Side-chain substitutions in a minibinder against mannose-6-phosphate isomerase

The target was a cupin-superfamily mannose-6-phosphate isomerase from Eubacterium, or possibly one domain of it.

Target sequence: MIIQKADKKIEERQEMRGGVGNVIIEHVLPENEMCGAGRLYAKMIVPPGHSVGNHDHIHEREIYYILKGNAQGMDDGVSCTLSEGDVMITKDGGSHSIRNIDQGDLEVMALILFEADNE

Starting binder sequence: GIDLTKFSIAELEALIAKARAAKEKLGQKMMAAEAKIDNIEANPKAKDRKARIKALEKKLRVLPRMFAKVRRLFRRARRELRKKRRQQRRQQHR

Computed backbone of the complex, before any changes:
Amino acid sequence: MIIQKADKKIEERQEMRGGVGNVIIEHVLPENEMCGAGRLYAKMIVPPGHSVGNHDHIHEREIYYILKGNAQGMDDGVSCTLSEGDVMITKDGGSHSIRNIDQGDLEVMALILFEADNE
Amino acid sequence: GIDLTKFSIAELEALIAKARAAKEKLGQKMMAAEAKIDNIEANPKAKDRKARIKALEKKLRVLPRMFAKVRRLFRRARRELRKKRRQQRRQQHR
């Protein structure tokens, strides 16, 4: 299967998880192509000063991989500046947020994987 | 709490099956609540957006506690079942 750029689903979220402004979600995979292993594989485009608000993950983990720009990340109350190539992993039971602190768009790959039921 | 050492192998097997089903149902409820939030956030014309999201977030504060309790019981029951099966095997070798 080949998915061309023009065929990707693009959506916009407003005040995502109580954040500021909009966030654009470019879905890398349709949900049915996650094969039940997760529920999101997408690029988030976060305009200057916009954010994804603090929220919890239960029975899943979310990975943020910074593609472009600079962000203020929060992971279980630990704050850190994130740059290109940095990764923030929020595990089962954790919470996180991310805010664009750059003057250009922040681009983040987001991946939500379900926790395995080991037994 | 429940004293699982008093449960037979058959009782532990039944408890594990019930706990697994409850864990799966609670997980599905949590995923459904997350999906509803996602849909509301994607629709700026959605009726009562903030109130609906707040109600769903309230569910997402409660359901994880229930899930965690059931998952703990599931894990405890499986550990006890393994112990009883080992004891049964040792008795068969005497």

All structures and binding effects described here came from computation rather than experiment.

The first variant put leucine in place of Ala42, in the binder's first helix, and was predicted to be harmless. Neither version had a reliable placement on the target, and the starting design remained the parent, the best design so far.

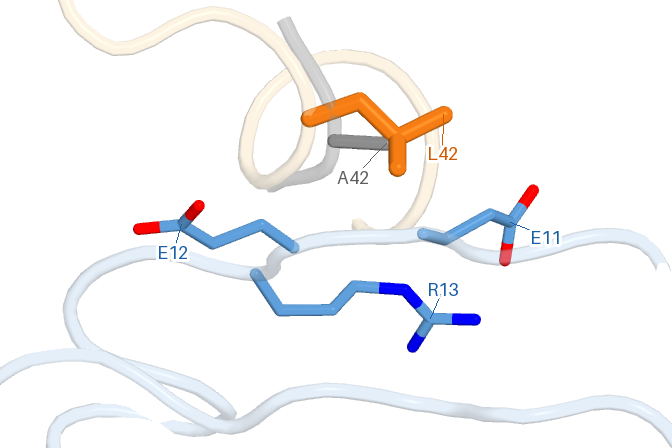
Leucine (orange) in place of Ala42 (gray), with target Glu11, Glu12 and Arg13 in blue. In every panel, a dashed line is a polar contact in that particular model; the discussion ignores those that don't recur across predictions.

Histidine in place of Arg20, in the same helix, left the prediction about level. Giving up this positive charge produced no defined binding mode, and the substitution was not kept.

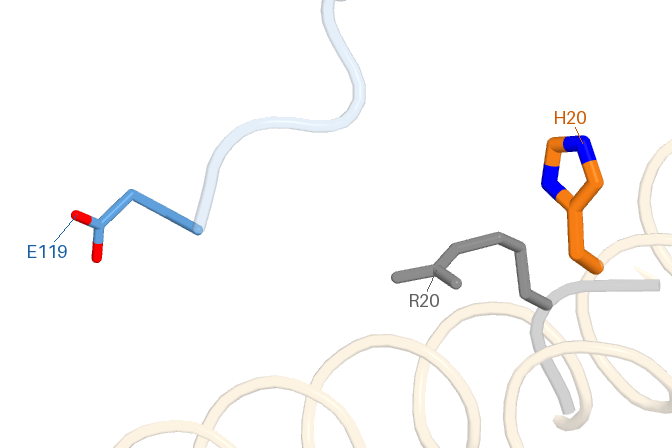
Histidine in place of Arg20, with target Glu119.

Leucine in place of Asp38, with aspartate in place of Ala42, came out behind in the prediction. The pair moved a negative charge about one helical turn, but with the binder's placement uncertain, no contact could explain the loss.

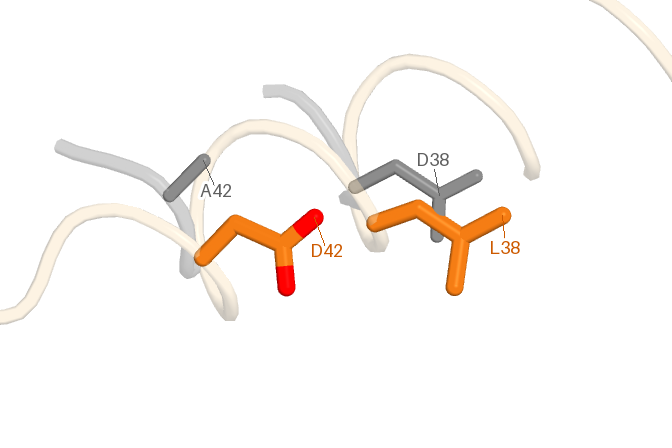
Leucine and aspartate in place of Asp38 and Ala42, with the parent overlaid on the variant's pose.

Leucine in place of Arg20 was predicted to be tolerated, without gain. Like histidine, this nonpolar side chain left the docking unresolved.

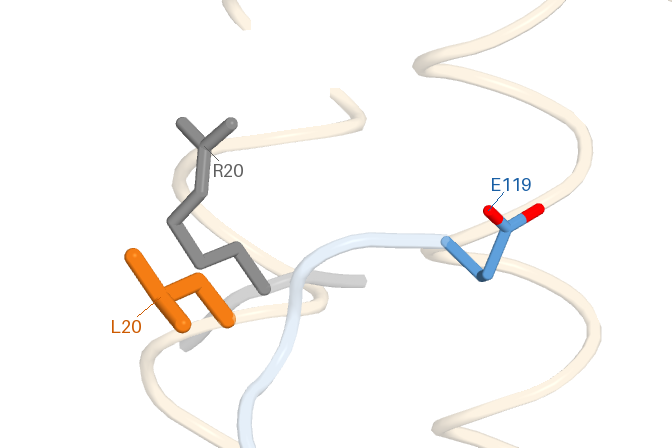
Leucine in place of Arg20, with target Glu119.

With leucine in place of Glu41, the predicted effect was neutral. The new first-helix side chain only grazed target Glu15, and the parent stayed unchanged.

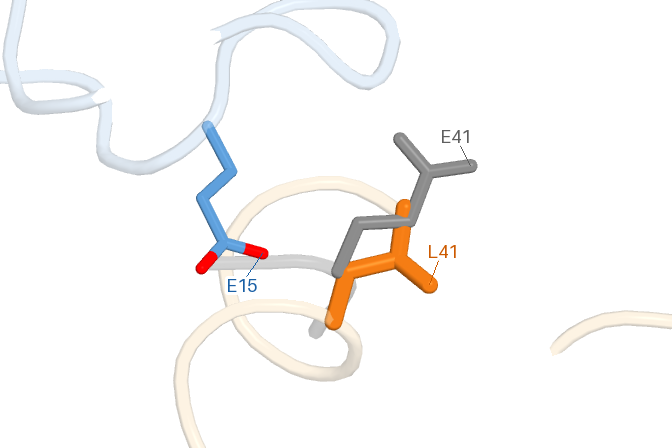
Leucine in place of Glu41 near target Glu15, with the parent overlaid on the variant's pose.

Glutamine in place of Asp38 and lysine in place of Glu41 were together predicted to be harmful. They made the first helix more positive, but no dependable complex emerged to show why that mattered.

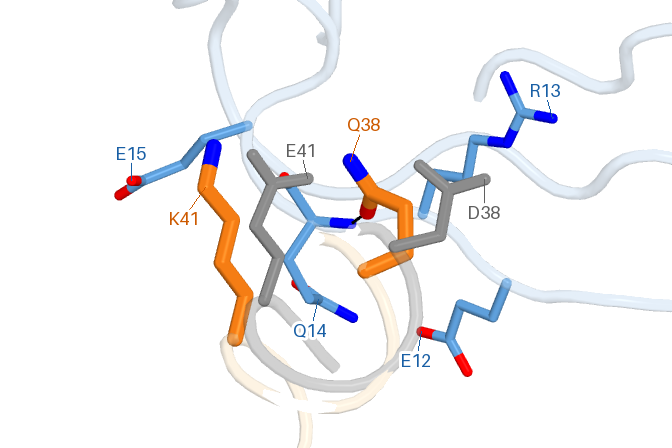
Glutamine and lysine in place of Asp38 and Glu41 near target Glu12 through Glu15, with the parent overlaid on the variant's pose.

With leucines in place of both Ala42 and Glu57, the modelled interface improved greatly. Leu42 lay against target Glu11 and Arg13, while Leu57, in the second helix, rested on target Arg17. Although charged at their tips, these target side chains have hydrocarbon stems that can suit leucine. Since Leu42 alone had made little difference, the substitution at 57 appeared necessary for the gain, though it was never tested alone. This variant became the parent.

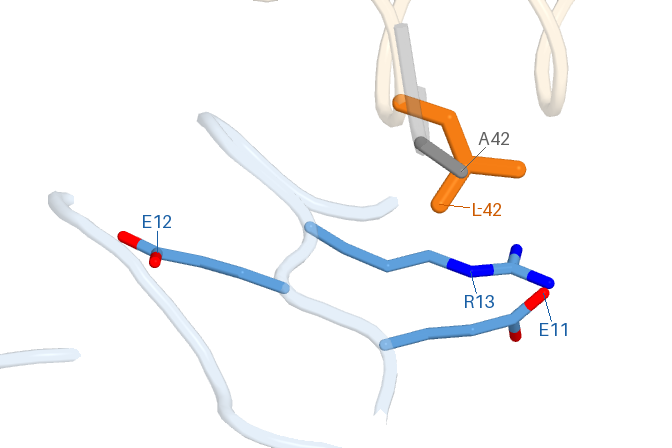
Leucine in place of Ala42, with target Glu11, Glu12 and Arg13.

Alanine in place of Gly27, with phenylalanine in place of Leu42, was predicted to be severely damaging. Position 27 lost its faint contact with target Ile58 and His59. Phe42 still met target Glu11 and Arg13, but binder Asp38 no longer lay against Arg13. The larger ring may have disturbed that patch, although either substitution could have been responsible.

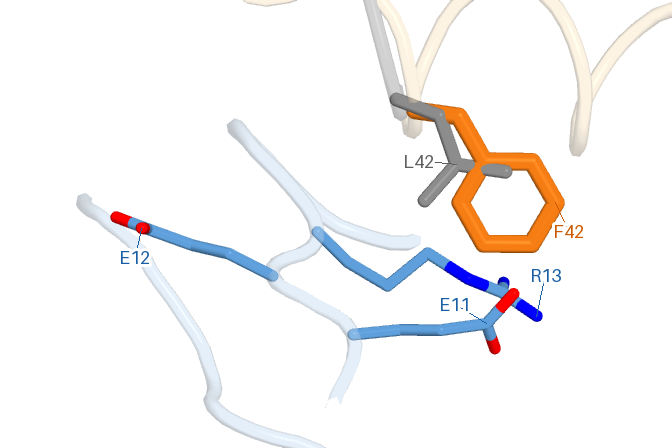
Phenylalanine in place of Leu42, with target Glu11, Glu12 and Arg13.

Tyrosine in place of Ile16 and histidine in place of Phe67 came out far behind in the prediction. Position 16 had no lasting target contact in either form. Phe67, in the second helix, had covered target Ile58, His59 and Asp92, whereas histidine merely brushed His59. The smaller, more polar ring probably suited this surface less well, and a new salt bridge from binder Arg78 to target Glu119 did not compensate.

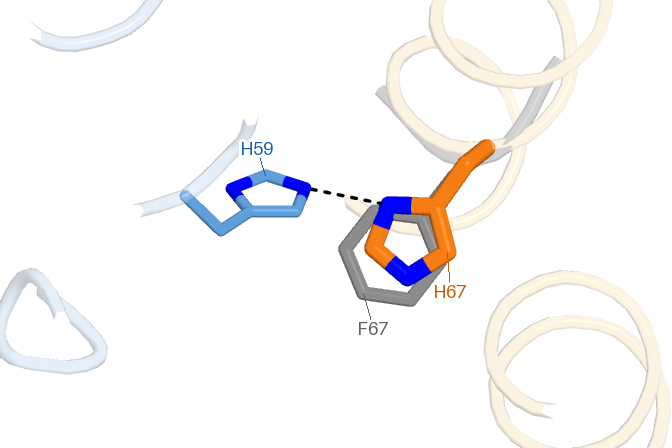
Histidine in place of Phe67 near target His59, with the parent overlaid on the variant's pose.

The predicted effect of asparagine in place of Arg71 was strongly negative. This second-helix arginine had held target Asp92 by a salt bridge and a hydrogen bond to its backbone. With short, neutral asparagine, the binder lost its defined placement, suggesting that arginine's reach and charge served as an anchor.

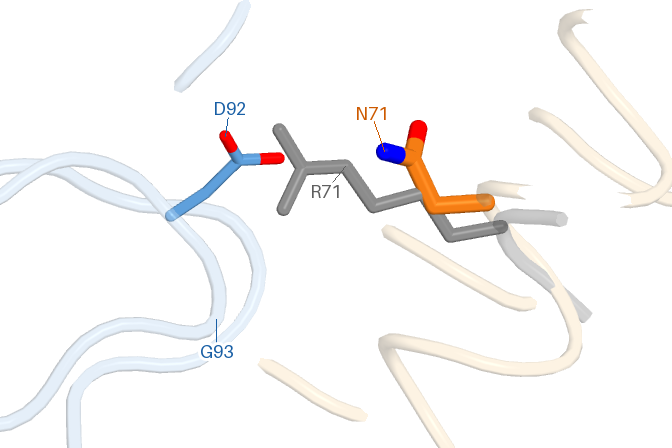
Asparagine in place of Arg71 near target Asp92 and Gly93, with the variant overlaid on the parent's pose.

The modelled interface deteriorated sharply with leucine in place of Met30, alanine in place of Glu41, leucine in place of Ile53 and glutamate in place of Arg78. No reliable complex remained. In the parent, Met30 had touched target Ile58, Ile53 had met target Glu15 and Arg17, and Arg78 had leaned on target Glu119. Glu41 had formed salt bridges with target Arg13 and Arg17 and lain against Met16. Removing its carboxylate was a plausible cause, but was not isolated.

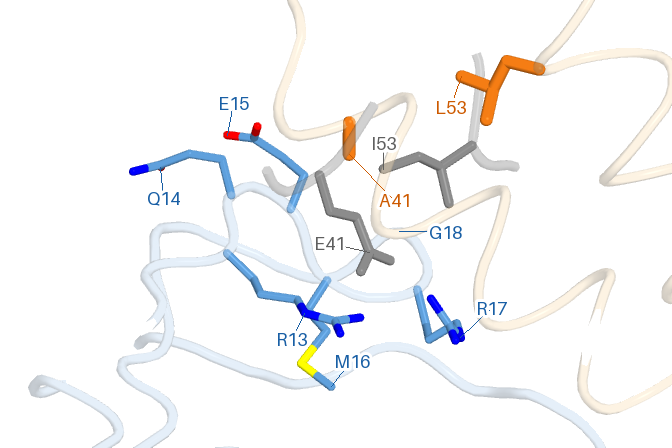
Alanine and leucine in place of Glu41 and Ile53 near target Arg13 through Gly18, with the variant overlaid on the parent's pose.

Leucine in place of Lys50, with glutamine in place of Leu57, was predicted to be harmful. Position 50, in the second helix, stayed against target Glu15 and Gly18 and added a backbone hydrogen bond to Glu15, but binder Arg49 lost its salt bridge to that glutamate. Gln57 traded packing against target Arg17 for a hydrogen bond to its backbone. The new bonds apparently did not repay the losses.

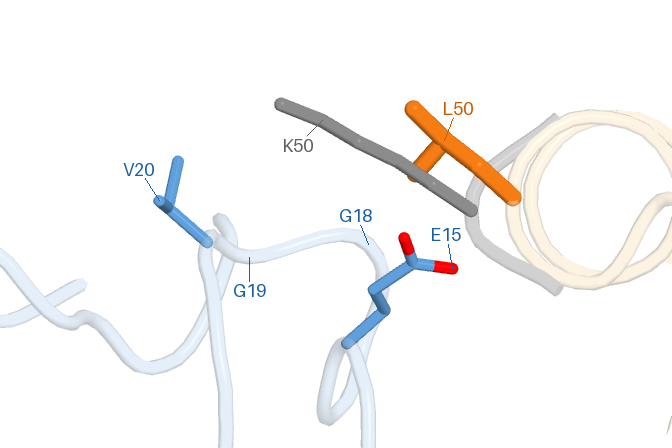
Leucine in place of Lys50, with target Glu15, Gly18, Gly19 and Val20.

A variant with aspartate in place of Glu24, glutamine in place of Lys50, aspartate in place of Phe67 and alanine in place of Arg78 fell far behind in the prediction. It could not be placed reliably. Glu24 had only skimmed target His59, while the others had made firmer contacts. Putting an acid at 67, near target Ile58 and the like-charged Asp92, seemed especially unsuitable, though its share was unknown.

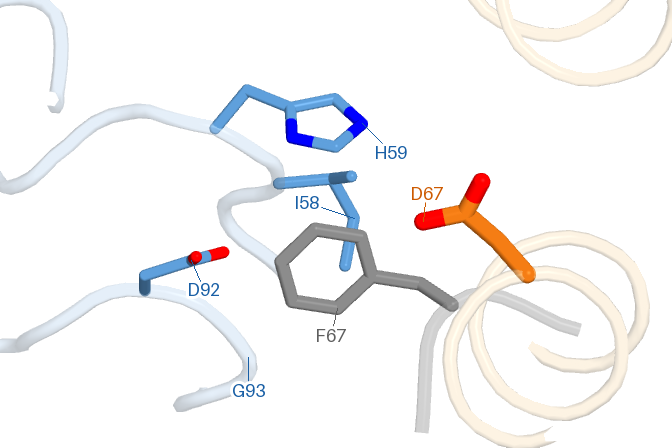
Aspartate in place of Phe67, with target Ile58, His59, Asp92 and Gly93.

Leucine in place of Gly27, arginine in place of Met31, aspartate in place of Glu34 and asparagine in place of Pro64 were jointly predicted to be advantageous. Leu27 settled against target His59, which glycine had scarcely reached. Arg31 exchanged methionine's packing against target Arg39 and Phe114 for a salt bridge to Glu60, despite lying near the positive Arg39. Asp34 preserved the salt bridges to target Arg17 and Arg39. Asn64 kept contact with target Ile58 but not Asp56, and removing proline may have steadied the second helix. Elsewhere, binder Arg61 gained a salt bridge to target Asp56, and binder Arg71 a hydrogen bond to target His59. No single substitution could be credited, and all four passed into the new parent.

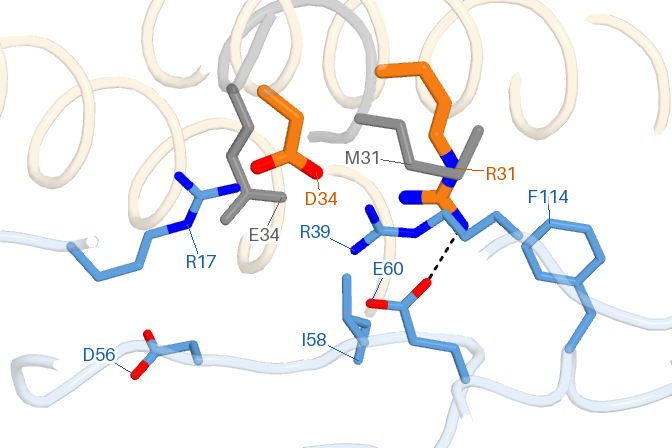
Arginine and aspartate in place of Met31 and Glu34, with target Arg17, Arg39, Glu60 and Phe114.

Arginine in place of Lys50 was predicted to be harmless but no better. Where lysine now barely reached target Glu15, arginine made a salt bridge and a backbone hydrogen bond to it, and also bonded to the backbone of target Gly18 and Gly19. These added contacts left the level outcome unexplained, and lysine was retained.

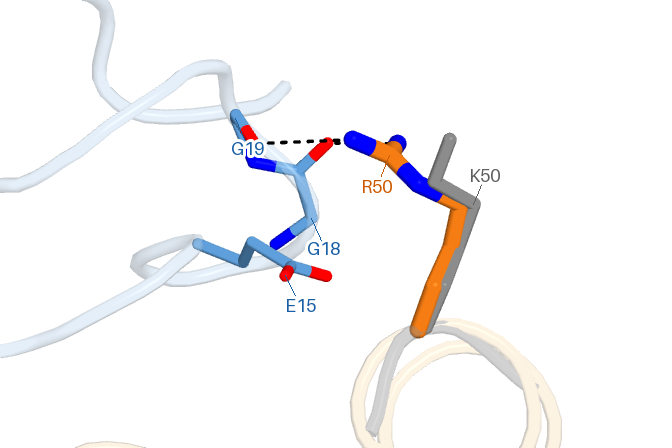
Arginine in place of Lys50, with target Glu15, Gly18 and Gly19.

Methionine in place of Arg31, glutamate in place of Asp34, glutamine in place of Glu41 and arginine in place of Asn64 had a strongly negative predicted effect. The binding mode became uncertain. The first two restored residues from a design that had docked, so suspicion fell on Gln41, which lacked the charge to pair with target Arg13 and Arg17, and on bulky Arg64, where asparagine had met target Ile58.

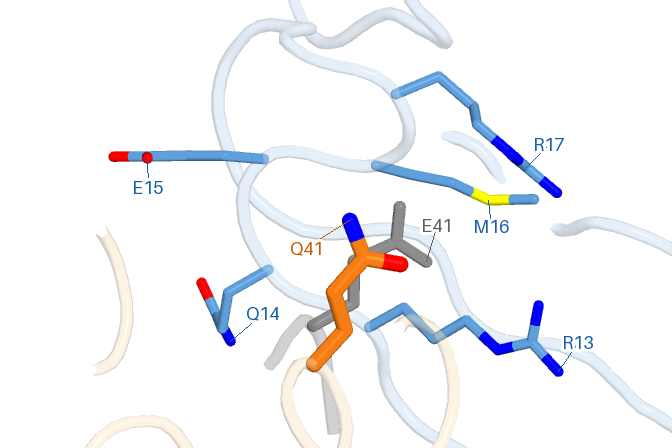
Glutamine in place of Glu41, with target Arg13 through Arg17.

With asparagine in place of Lys23, methionine in place of Arg31, isoleucine in place of Leu42 and aspartate in place of Arg75, the modelled interface deteriorated greatly. Positions 23 and 31 lost their salt bridges to target Asp117 and Glu60, respectively. Ile42 reached target Arg13 but not Glu11, position 75 lost a glancing contact with target Ala116, and binder Arg71 no longer bonded to target His59. The cost may have been cumulative.

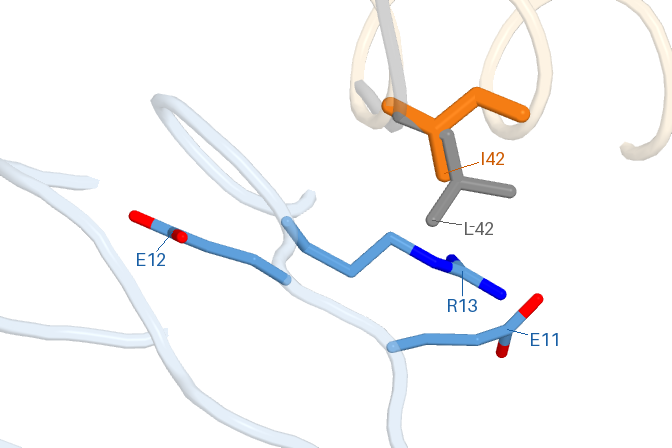
Isoleucine in place of Leu42, with target Glu11, Glu12 and Arg13.

Histidine in place of Leu57 was predicted to be damaging. Both this position and binder Ile37 lost their packing against target Arg17. Binder Asp34 also lost its salt bridge to target Arg39, and binder Arg49 its packing against target Glu15. New contacts from Pro44 and Arg49 to target Gln14 did not make up the difference, suggesting that leucine helped seat the surrounding interface.

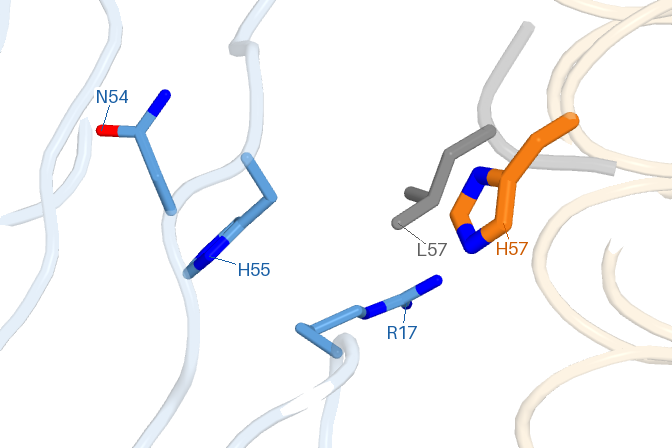
Histidine in place of Leu57, with target Arg17, Asn54 and His55.

Glutamine in place of Ala68, in the second helix, came out ahead in the prediction. Alanine had made no consistent contact, whereas the longer amide hydrogen-bonded to target Asp92 and lay against Gly93. Binder Asn64 also gained packing and a hydrogen bond with target Asp56, and a bond to the Gly93 backbone. This polar network apparently outweighed the lost links from binder Arg61 and Arg71 to target Asp56 and His59, and the substitution was kept.

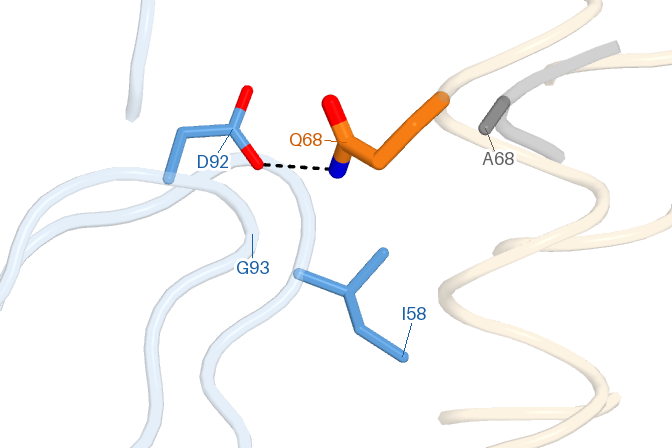
Glutamine in place of Ala68, with target Ile58, Asp92 and Gly93.

That variant was the best overall, with a confidently modelled interface, and was predicted to be far better than the start. It carried Leu27, Arg31, Asp34, Leu42, Leu57, Asn64 and Gln68.

Final binder sequence: GIDLTKFSIAELEALIAKARAAKEKLLQKMRAADAKIDNIELNPKAKDRKARIKALLKKLRVLNRMFQKVRRLFRRARRELRKKRRQQRRQQHR

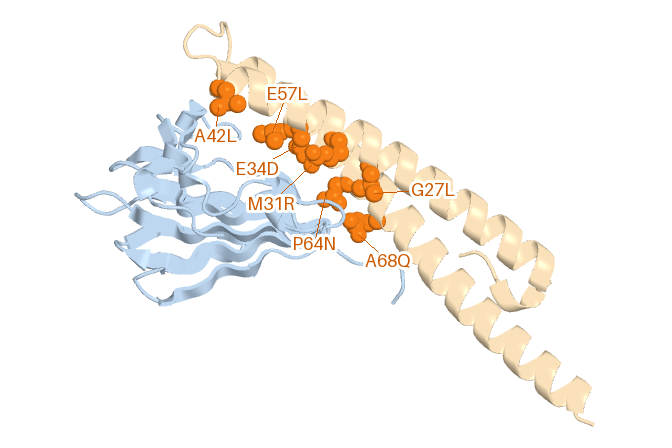
The final complex, with the target pale blue, the binder pale orange and side chains that differ from the start as orange spheres.

The predictions favored a binder that met target Arg13 and Arg17 with both charge and nonpolar packing: acids at binder positions 38 and 41, supported by Ile37, Leu42, Ile53 and Leu57. Target Ile58 and His59 were served by the binder's hydrophobic Leu27, Met30 and Phe67. Nearby, the models favored arginine at 71 and glutamine at 68 for target Asp92, each supported by a single substitution, and asparagine at 64 for target Asp56. Binder Lys23 and Arg49 supplied positive partners for target Asp117 and Glu15, while Arg78 bonded to the Asp117 backbone. The clearest things to avoid were histidine at 57 and asparagine at 71. On the weaker evidence of combined substitutions, the predictions also disfavored removing the charge at 41 from a docked binder, replacing leucine at 42, or putting a polar residue at 67.